Client: The target is a MazF family transcriptional regulator from Bacillota. Its site mixes hydrophobic strand residues with lysines and arginines, so a binder has to cover greasy surface while accommodating the charges beside it.

Target sequence: MYNQGDIVLIPVPFSDLTNRKQRPVLIISNDDYNKITEDIVVVAITSQLRDLDYSVVIEGTNLEEGTLKTTSAVRADKVYTLSKNIVRKKFGRVNAEVIHDIQSKLNALKRGTRGSEL

Starting nanobody: QVQLQESGGGLVQPGGSLRLSCAASGFTFSNYIMSWVRQAPGEGREWVSDINADGSDTYYADSVKGRFTIARDNVKNTLYLLMDSLKSDDTAVYYCARLELDADSPGFSAYWGQGTQVTVSS

Consultant: All structures and binding effects here are computed predictions, not laboratory measurements. Numbering is sequential along each chain, with no antibody scheme, and mutations always belong to the binder. Initially, its CDR3 places L101 against target I7, P24, L68 and F91, while its D50 pairs with target R20.

Client: Give me a call on A103E with D104Q: keep, cut, or indifferent?

Consultant: Cut; predicted binding worsens. In CDR3, A103 rests on target I45, T46 and S47, and D104 hydrogen-bonds to that serine. The variant has no reliable pose. Glutamate may crowd the alanine's niche, but either mutation could be responsible.

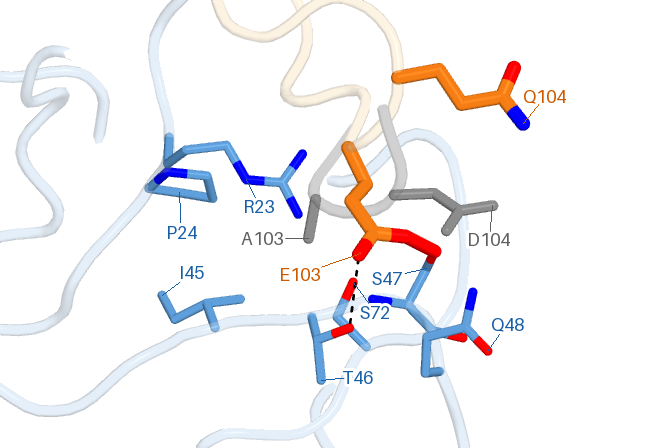
A103E and D104Q near target I45, T46 and S47, with old side chains gray, new ones orange and target residues blue. Each close-up shows one of several predicted models, with close polar atoms joined by dashes; the text goes by what most predictions agree on, which may be fewer bonds.

Client: Would F108D outcompete the parent sequence?

Consultant: No, it is predicted to lose. CDR3's F108 only grazes target Q22, yet with aspartate the binder cannot be placed confidently. That slight contact doesn't explain the loss.

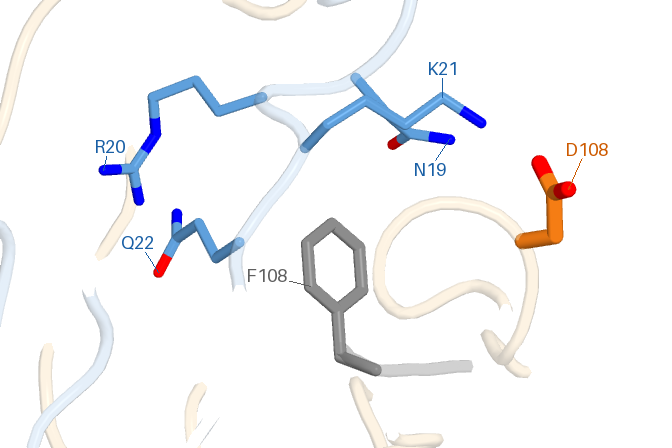
F108D overlaid on the earlier pose, near target R20, K21 and Q22.

Client: Is binding preserved, improved, or reduced following D57L with P106G?

Consultant: Improved in the prediction, so both enter the parent sequence. CDR2 position 57 goes from no steady contact to brushing target K90. CDR3 position 106 trades its backbone hydrogen bond with target Q22 for light contact with K21 and Q22, and binder A103 shifts from target S47 to P24. Glycine's flexibility may let the loop resettle, though neither mutation is isolated.

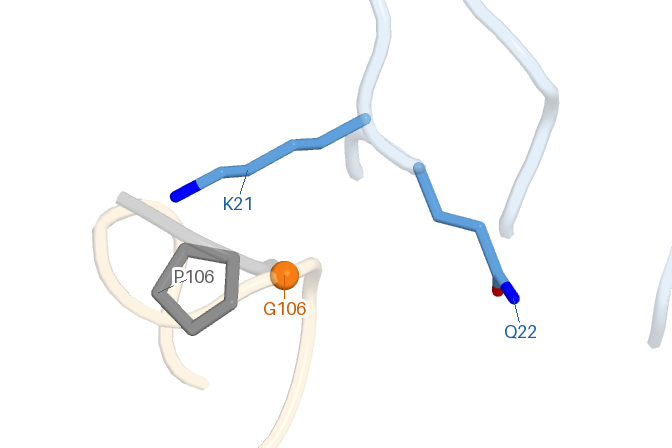
P106G beside target K21 and Q22.

Client: Does Y59S with G107R weaken or strengthen binding?

Consultant: It greatly weakens predicted binding. CDR2's Y59 lies against target K89 and hydrogen-bonds to the K90 backbone, while CDR3's G107 skims target L9, Q22 and P24. No dependable pose remains. Serine probably lacks tyrosine's reach, and arginine may be too bulky and positive here.

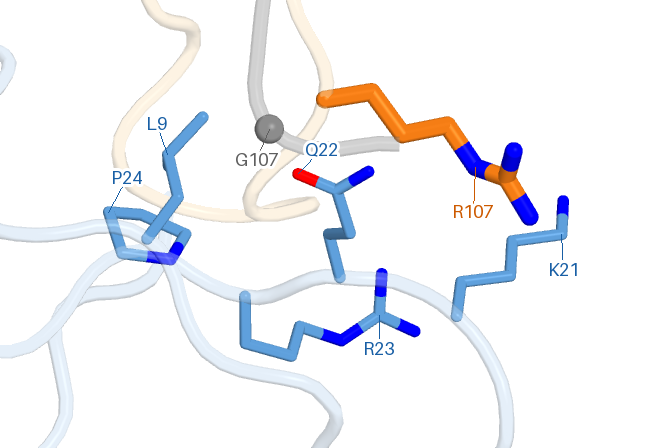
G107R overlaid on the earlier pose, near target L9, Q22 and P24.

Client: Does binding get worse or better with L101E?

Consultant: Much worse, the prediction says. L101 fills the hydrophobic patch of target I7, P24, L68 and F91, and its backbone bonds to target T67 and K69. Glutamate leaves no convincing complex, probably because burying a charge there is costly.

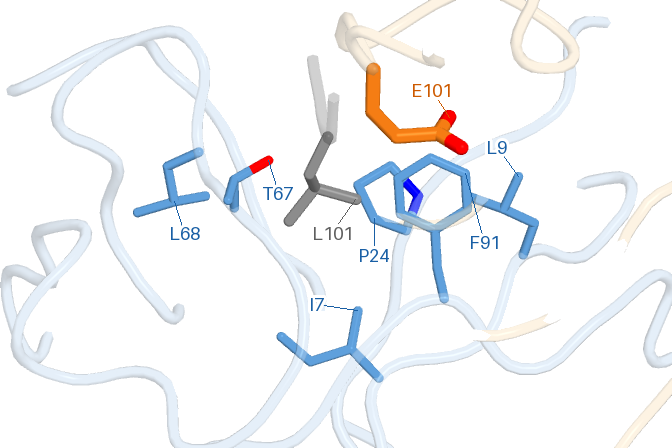
L101E overlaid on the earlier pose, among target I7, P24, L68 and F91.

Client: What does E100D with D102T do to binding?

Consultant: It sharply weakens modelled binding. Both original CDR3 residues lean on target K69, with D102 forming a salt bridge, and the variant's placement is uncertain. Losing that charge pair is a plausible cause, though shortening E100 could contribute.

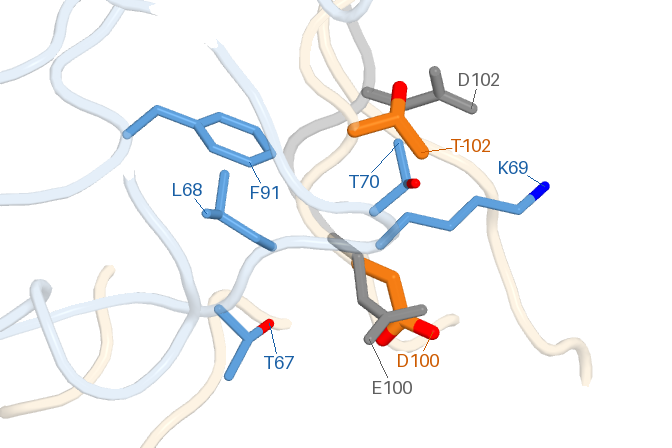
E100D and D102T overlaid on the earlier pose, near target T67 and K69.

Client: Your call on A53P with F108D: keep, cut, or indifferent?

Consultant: Keep both; predicted binding improves. CDR2's P53 meets target E65, where alanine had no steady contact. In this parent sequence F108 rests on target F91; aspartate retains that contact and adds a salt bridge to target K89. Binder E100 also gains target T67. F108D alone lost earlier, so its effect seems to depend on context, perhaps the altered loop or the accompanying proline.

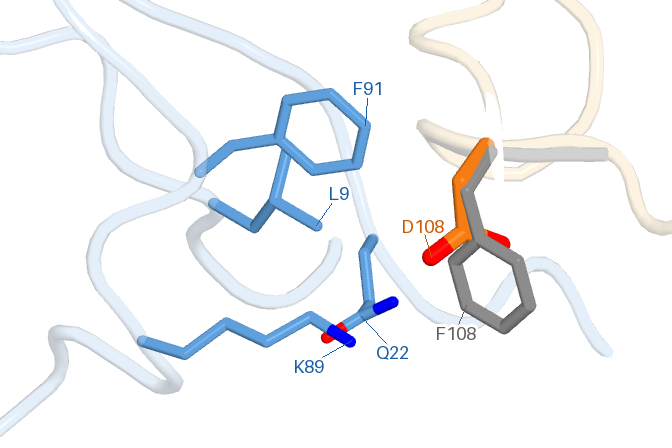
F108D near target K89 and F91.

Client: Would D50E with G107A outcompete the updated parent sequence?

Consultant: No, it is expected to lose badly. CDR2's D50 now forms a salt bridge with target K89, and G107 bonds backbone to backbone with target Q22. The variant finds no trustworthy pose. Each mutation adds just one carbon, suggesting tight geometry at one or both positions.

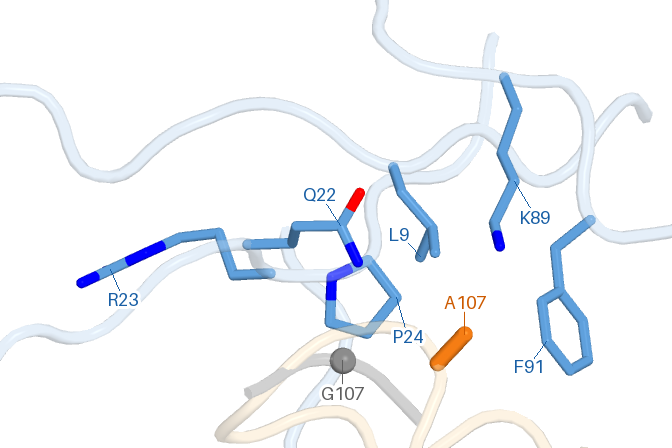
G107A overlaid on the earlier pose, near target L9, Q22 and P24.

Client: Is binding preserved, improved, or reduced following I33M?

Consultant: Improved, as modelled, and M33 joins the parent sequence. In CDR1, isoleucine by now contacts only target F91, whereas methionine reaches K89 too. Its longer, flexible chain probably fits along both the ring and the lysine's hydrocarbon stem.

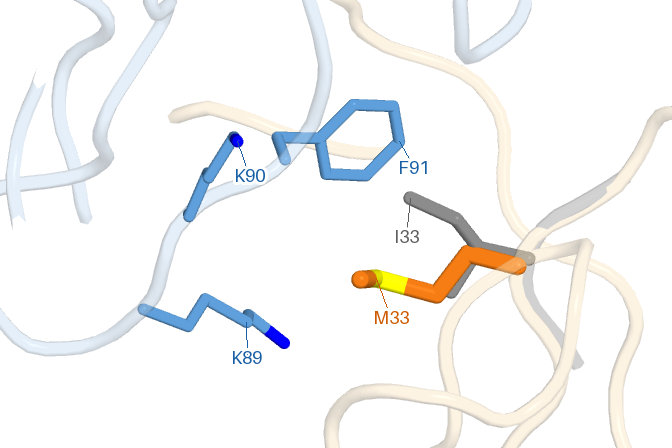
I33M beside target K89, K90 and F91.

Client: Does Y59W with L101W weaken or strengthen binding?

Consultant: It weakens computed binding severely. Y59's contacts with target K89 and K90, and L101's seat in the hydrophobic patch, give way to an uncertain pose. Tryptophan may be too large at either position.

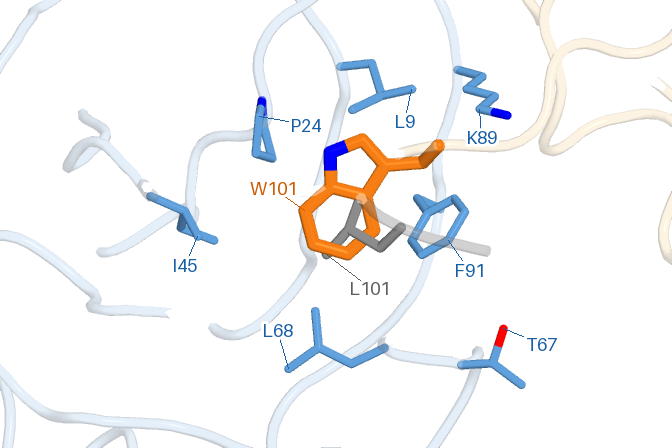
L101W among target P24, L68 and F91.

Client: Is binding worse or better with N52K and G106Q?

Consultant: Far worse, by prediction. CDR2 position 52 swaps a hydrogen bond with target E65 for a salt bridge, position 106 still hydrogen-bonds to target Q22, and binder A103 gains target I45. These apparently favorable contacts don't explain the drop.

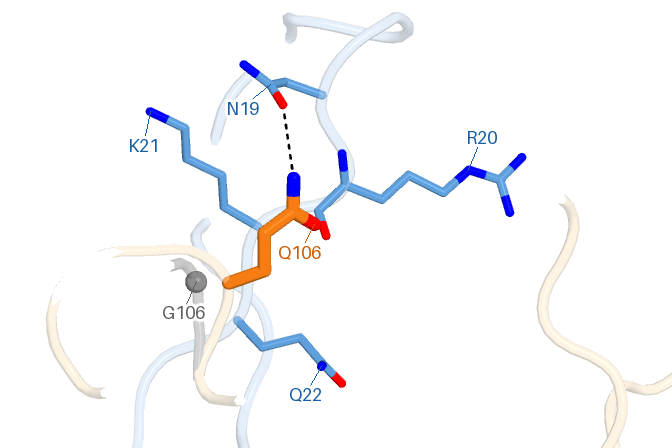
G106Q near target K21 and Q22.

Client: What does L57F do to binding?

Consultant: It weakens predicted binding. Leucine and phenylalanine both lie against target K90, so the ring gains no new partner, and the contacts leave the loss unexplained.

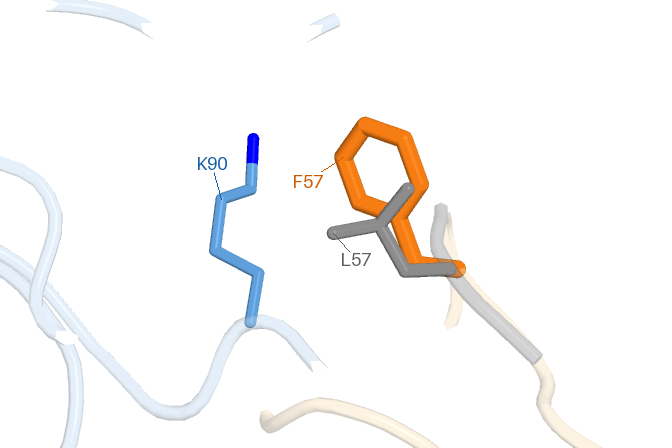
L57F beside target K90.

Client: Keep, cut, or indifferent on L99W?

Consultant: Cut; modelled binding worsens greatly. CDR3's L99 touches target F91, and tryptophan adds target L9 and K89. Binder A103 moves from target P24 to I45 and S47, L101 loses target I7, and G107 loses its backbone bond to target Q22. The larger ring seems to gain contacts by displacing the rest of the loop.

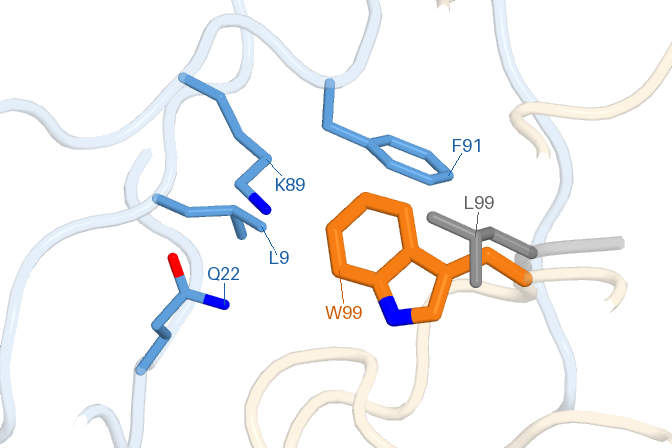
L99W near target L9, Q22, K89 and F91.

Client: Would P53Y with L101K outcompete the parent sequence?

Consultant: No, it is predicted to lose heavily. The parent sets P53 against target E65 and L101 in the hydrophobic patch; the variant has no credible pose. Burying lysine's charge is the likelier problem, given L101E, but this round cannot separate the mutations.

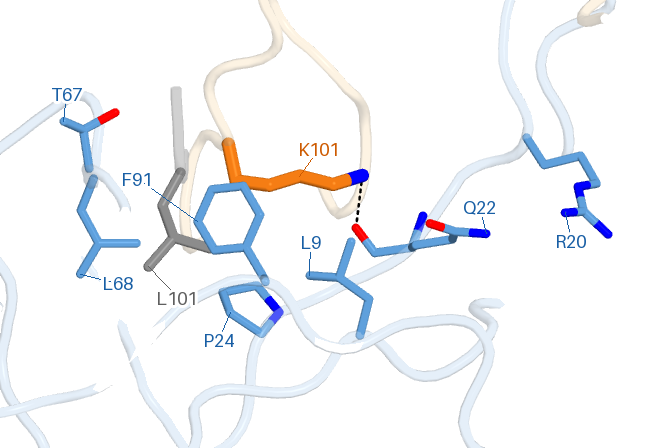
L101K among target P24, L68 and F91.

Client: Is binding preserved, improved, or reduced following L57D with D108M?

Consultant: Preserved in the prediction, so the parent sequence stays. Position 57 loosens its contact with target K90. M108 gives up the salt bridge but nestles against target L9, K89 and F91, while binder M33 loses target K89 and binder L99 loses target F91. Gains and losses may cancel.

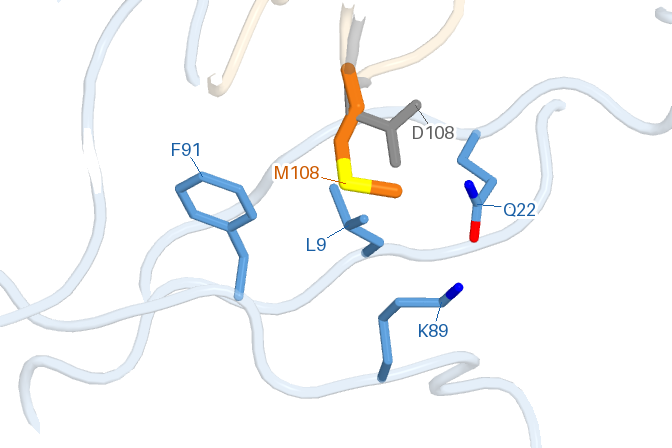
D108M near target L9, K89 and F91.

Client: Does P53N weaken or strengthen binding?

Consultant: Neither; computed binding is steady, and proline stays. Asparagine only brushes target E65, suggesting that proline's closer contact is dispensable.

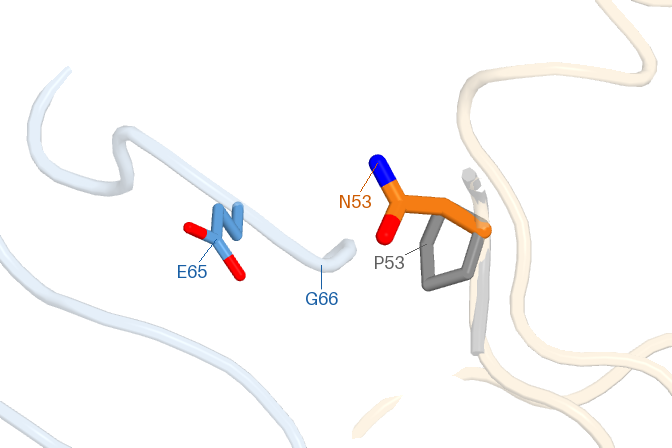
P53N beside target E65 and G66.

Client: Does binding get worse or better with E100D and G106D?

Consultant: Most likely neither, as modelled, and the pair is not adopted. E100 rests on target T67 and K69; aspartate keeps the lysine contact and hydrogen-bonds to the threonine. D106 still bonds to target Q22 and adds target K21. This tolerance points toward D102T as the earlier problem, although the backgrounds differ.

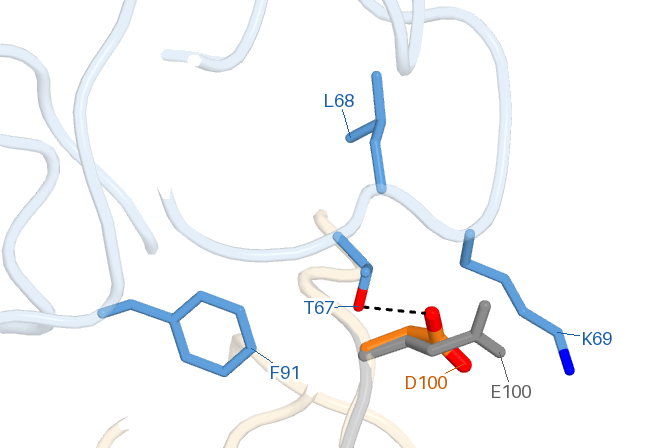
E100D near target T67 and K69.

Client: What does N31R with D50L do to binding?

Consultant: It weakens predicted binding drastically. CDR1's N31 merely skims target G66 and T67, whereas D50 pairs with target K89. The variant cannot be positioned reliably. Removing that salt bridge is a reasonable suspect, but the added arginine may also matter.

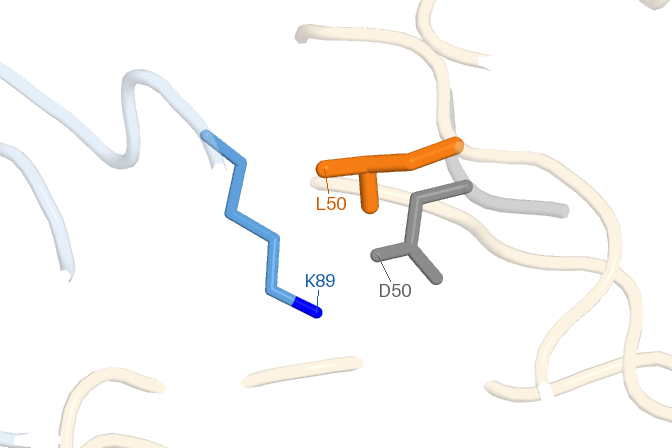
D50L beside target K89.

Client: Give me a call on P53V with G106D: keep, cut, or indifferent?

Consultant: Indifferent; expected binding is flat, and the parent sequence stands. Valine contacts target E65 as proline does. D106 again keeps a bond to target Q22 and adds K21, while binder A103 gains target S47, all without evident benefit.

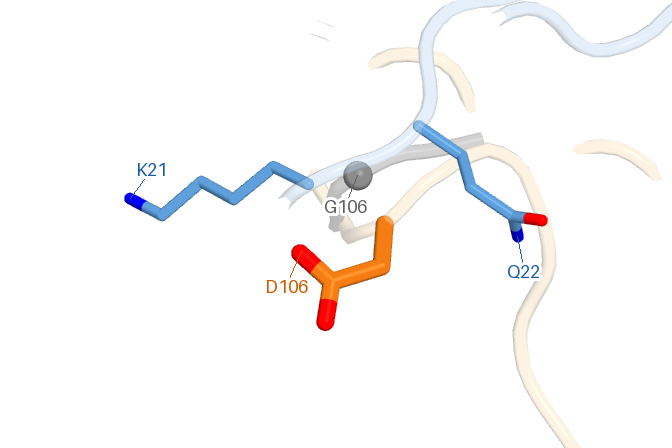
G106D beside target K21 and Q22.

Client: Which design is best overall?

Consultant: The one carrying I33M, A53P, D57L, P106G and F108D. Its predicted binding is far better than the start's, with a confidently modelled interface.

Final sequence: QVQLQESGGGLVQPGGSLRLSCAASGFTFSNYMMSWVRQAPGEGREWVSDINPDGSLTYYADSVKGRFTIARDNVKNTLYLLMDSLKSDDTAVYYCARLELDADSGGDSAYWGQGTQVTVSS

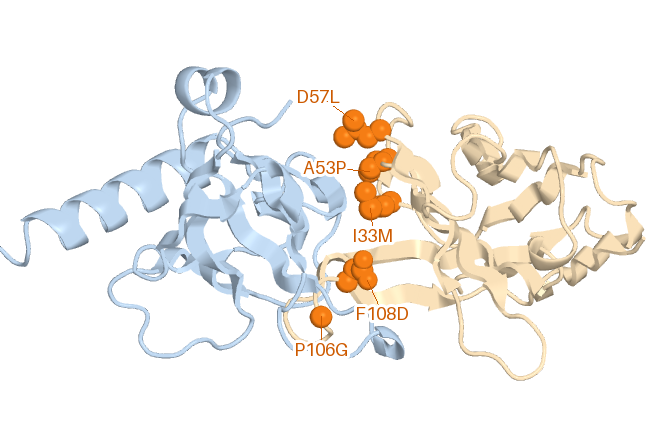
The final complex, with the target pale blue, the binder pale orange and side chains that differ from the start as orange spheres.

Client: What does this target want from a binder?

Consultant: The predictions favor a moderately sized hydrophobic center: binder L101 against target I7, P24, L68 and F91, supported by binder L99 and M33 on that phenylalanine. They favor CDR3 backbone bonds to target Q22, T67 and K69, with glycine at binder position 107, a small A103, and D104 bonding to target S47.

Around that center, they favor binder aspartates facing lysines: D50 and D108 toward target K89, and D102 toward target K69. Binder Y59 and L57 cover target K89 and K90, and binder N52 bonds to target E65. Much of this evidence comes from paired mutations, and binder positions 53, 100, 106 and 108 allow some alternatives in the combinations tried.

The predictions argue against charge at 101, tryptophan at 99 and phenylalanine at 57 and, less certainly, against enlarging 107 or replacing D50, Y59 or D102. They give little reason to add contacts at the expense of CDR3's existing fit.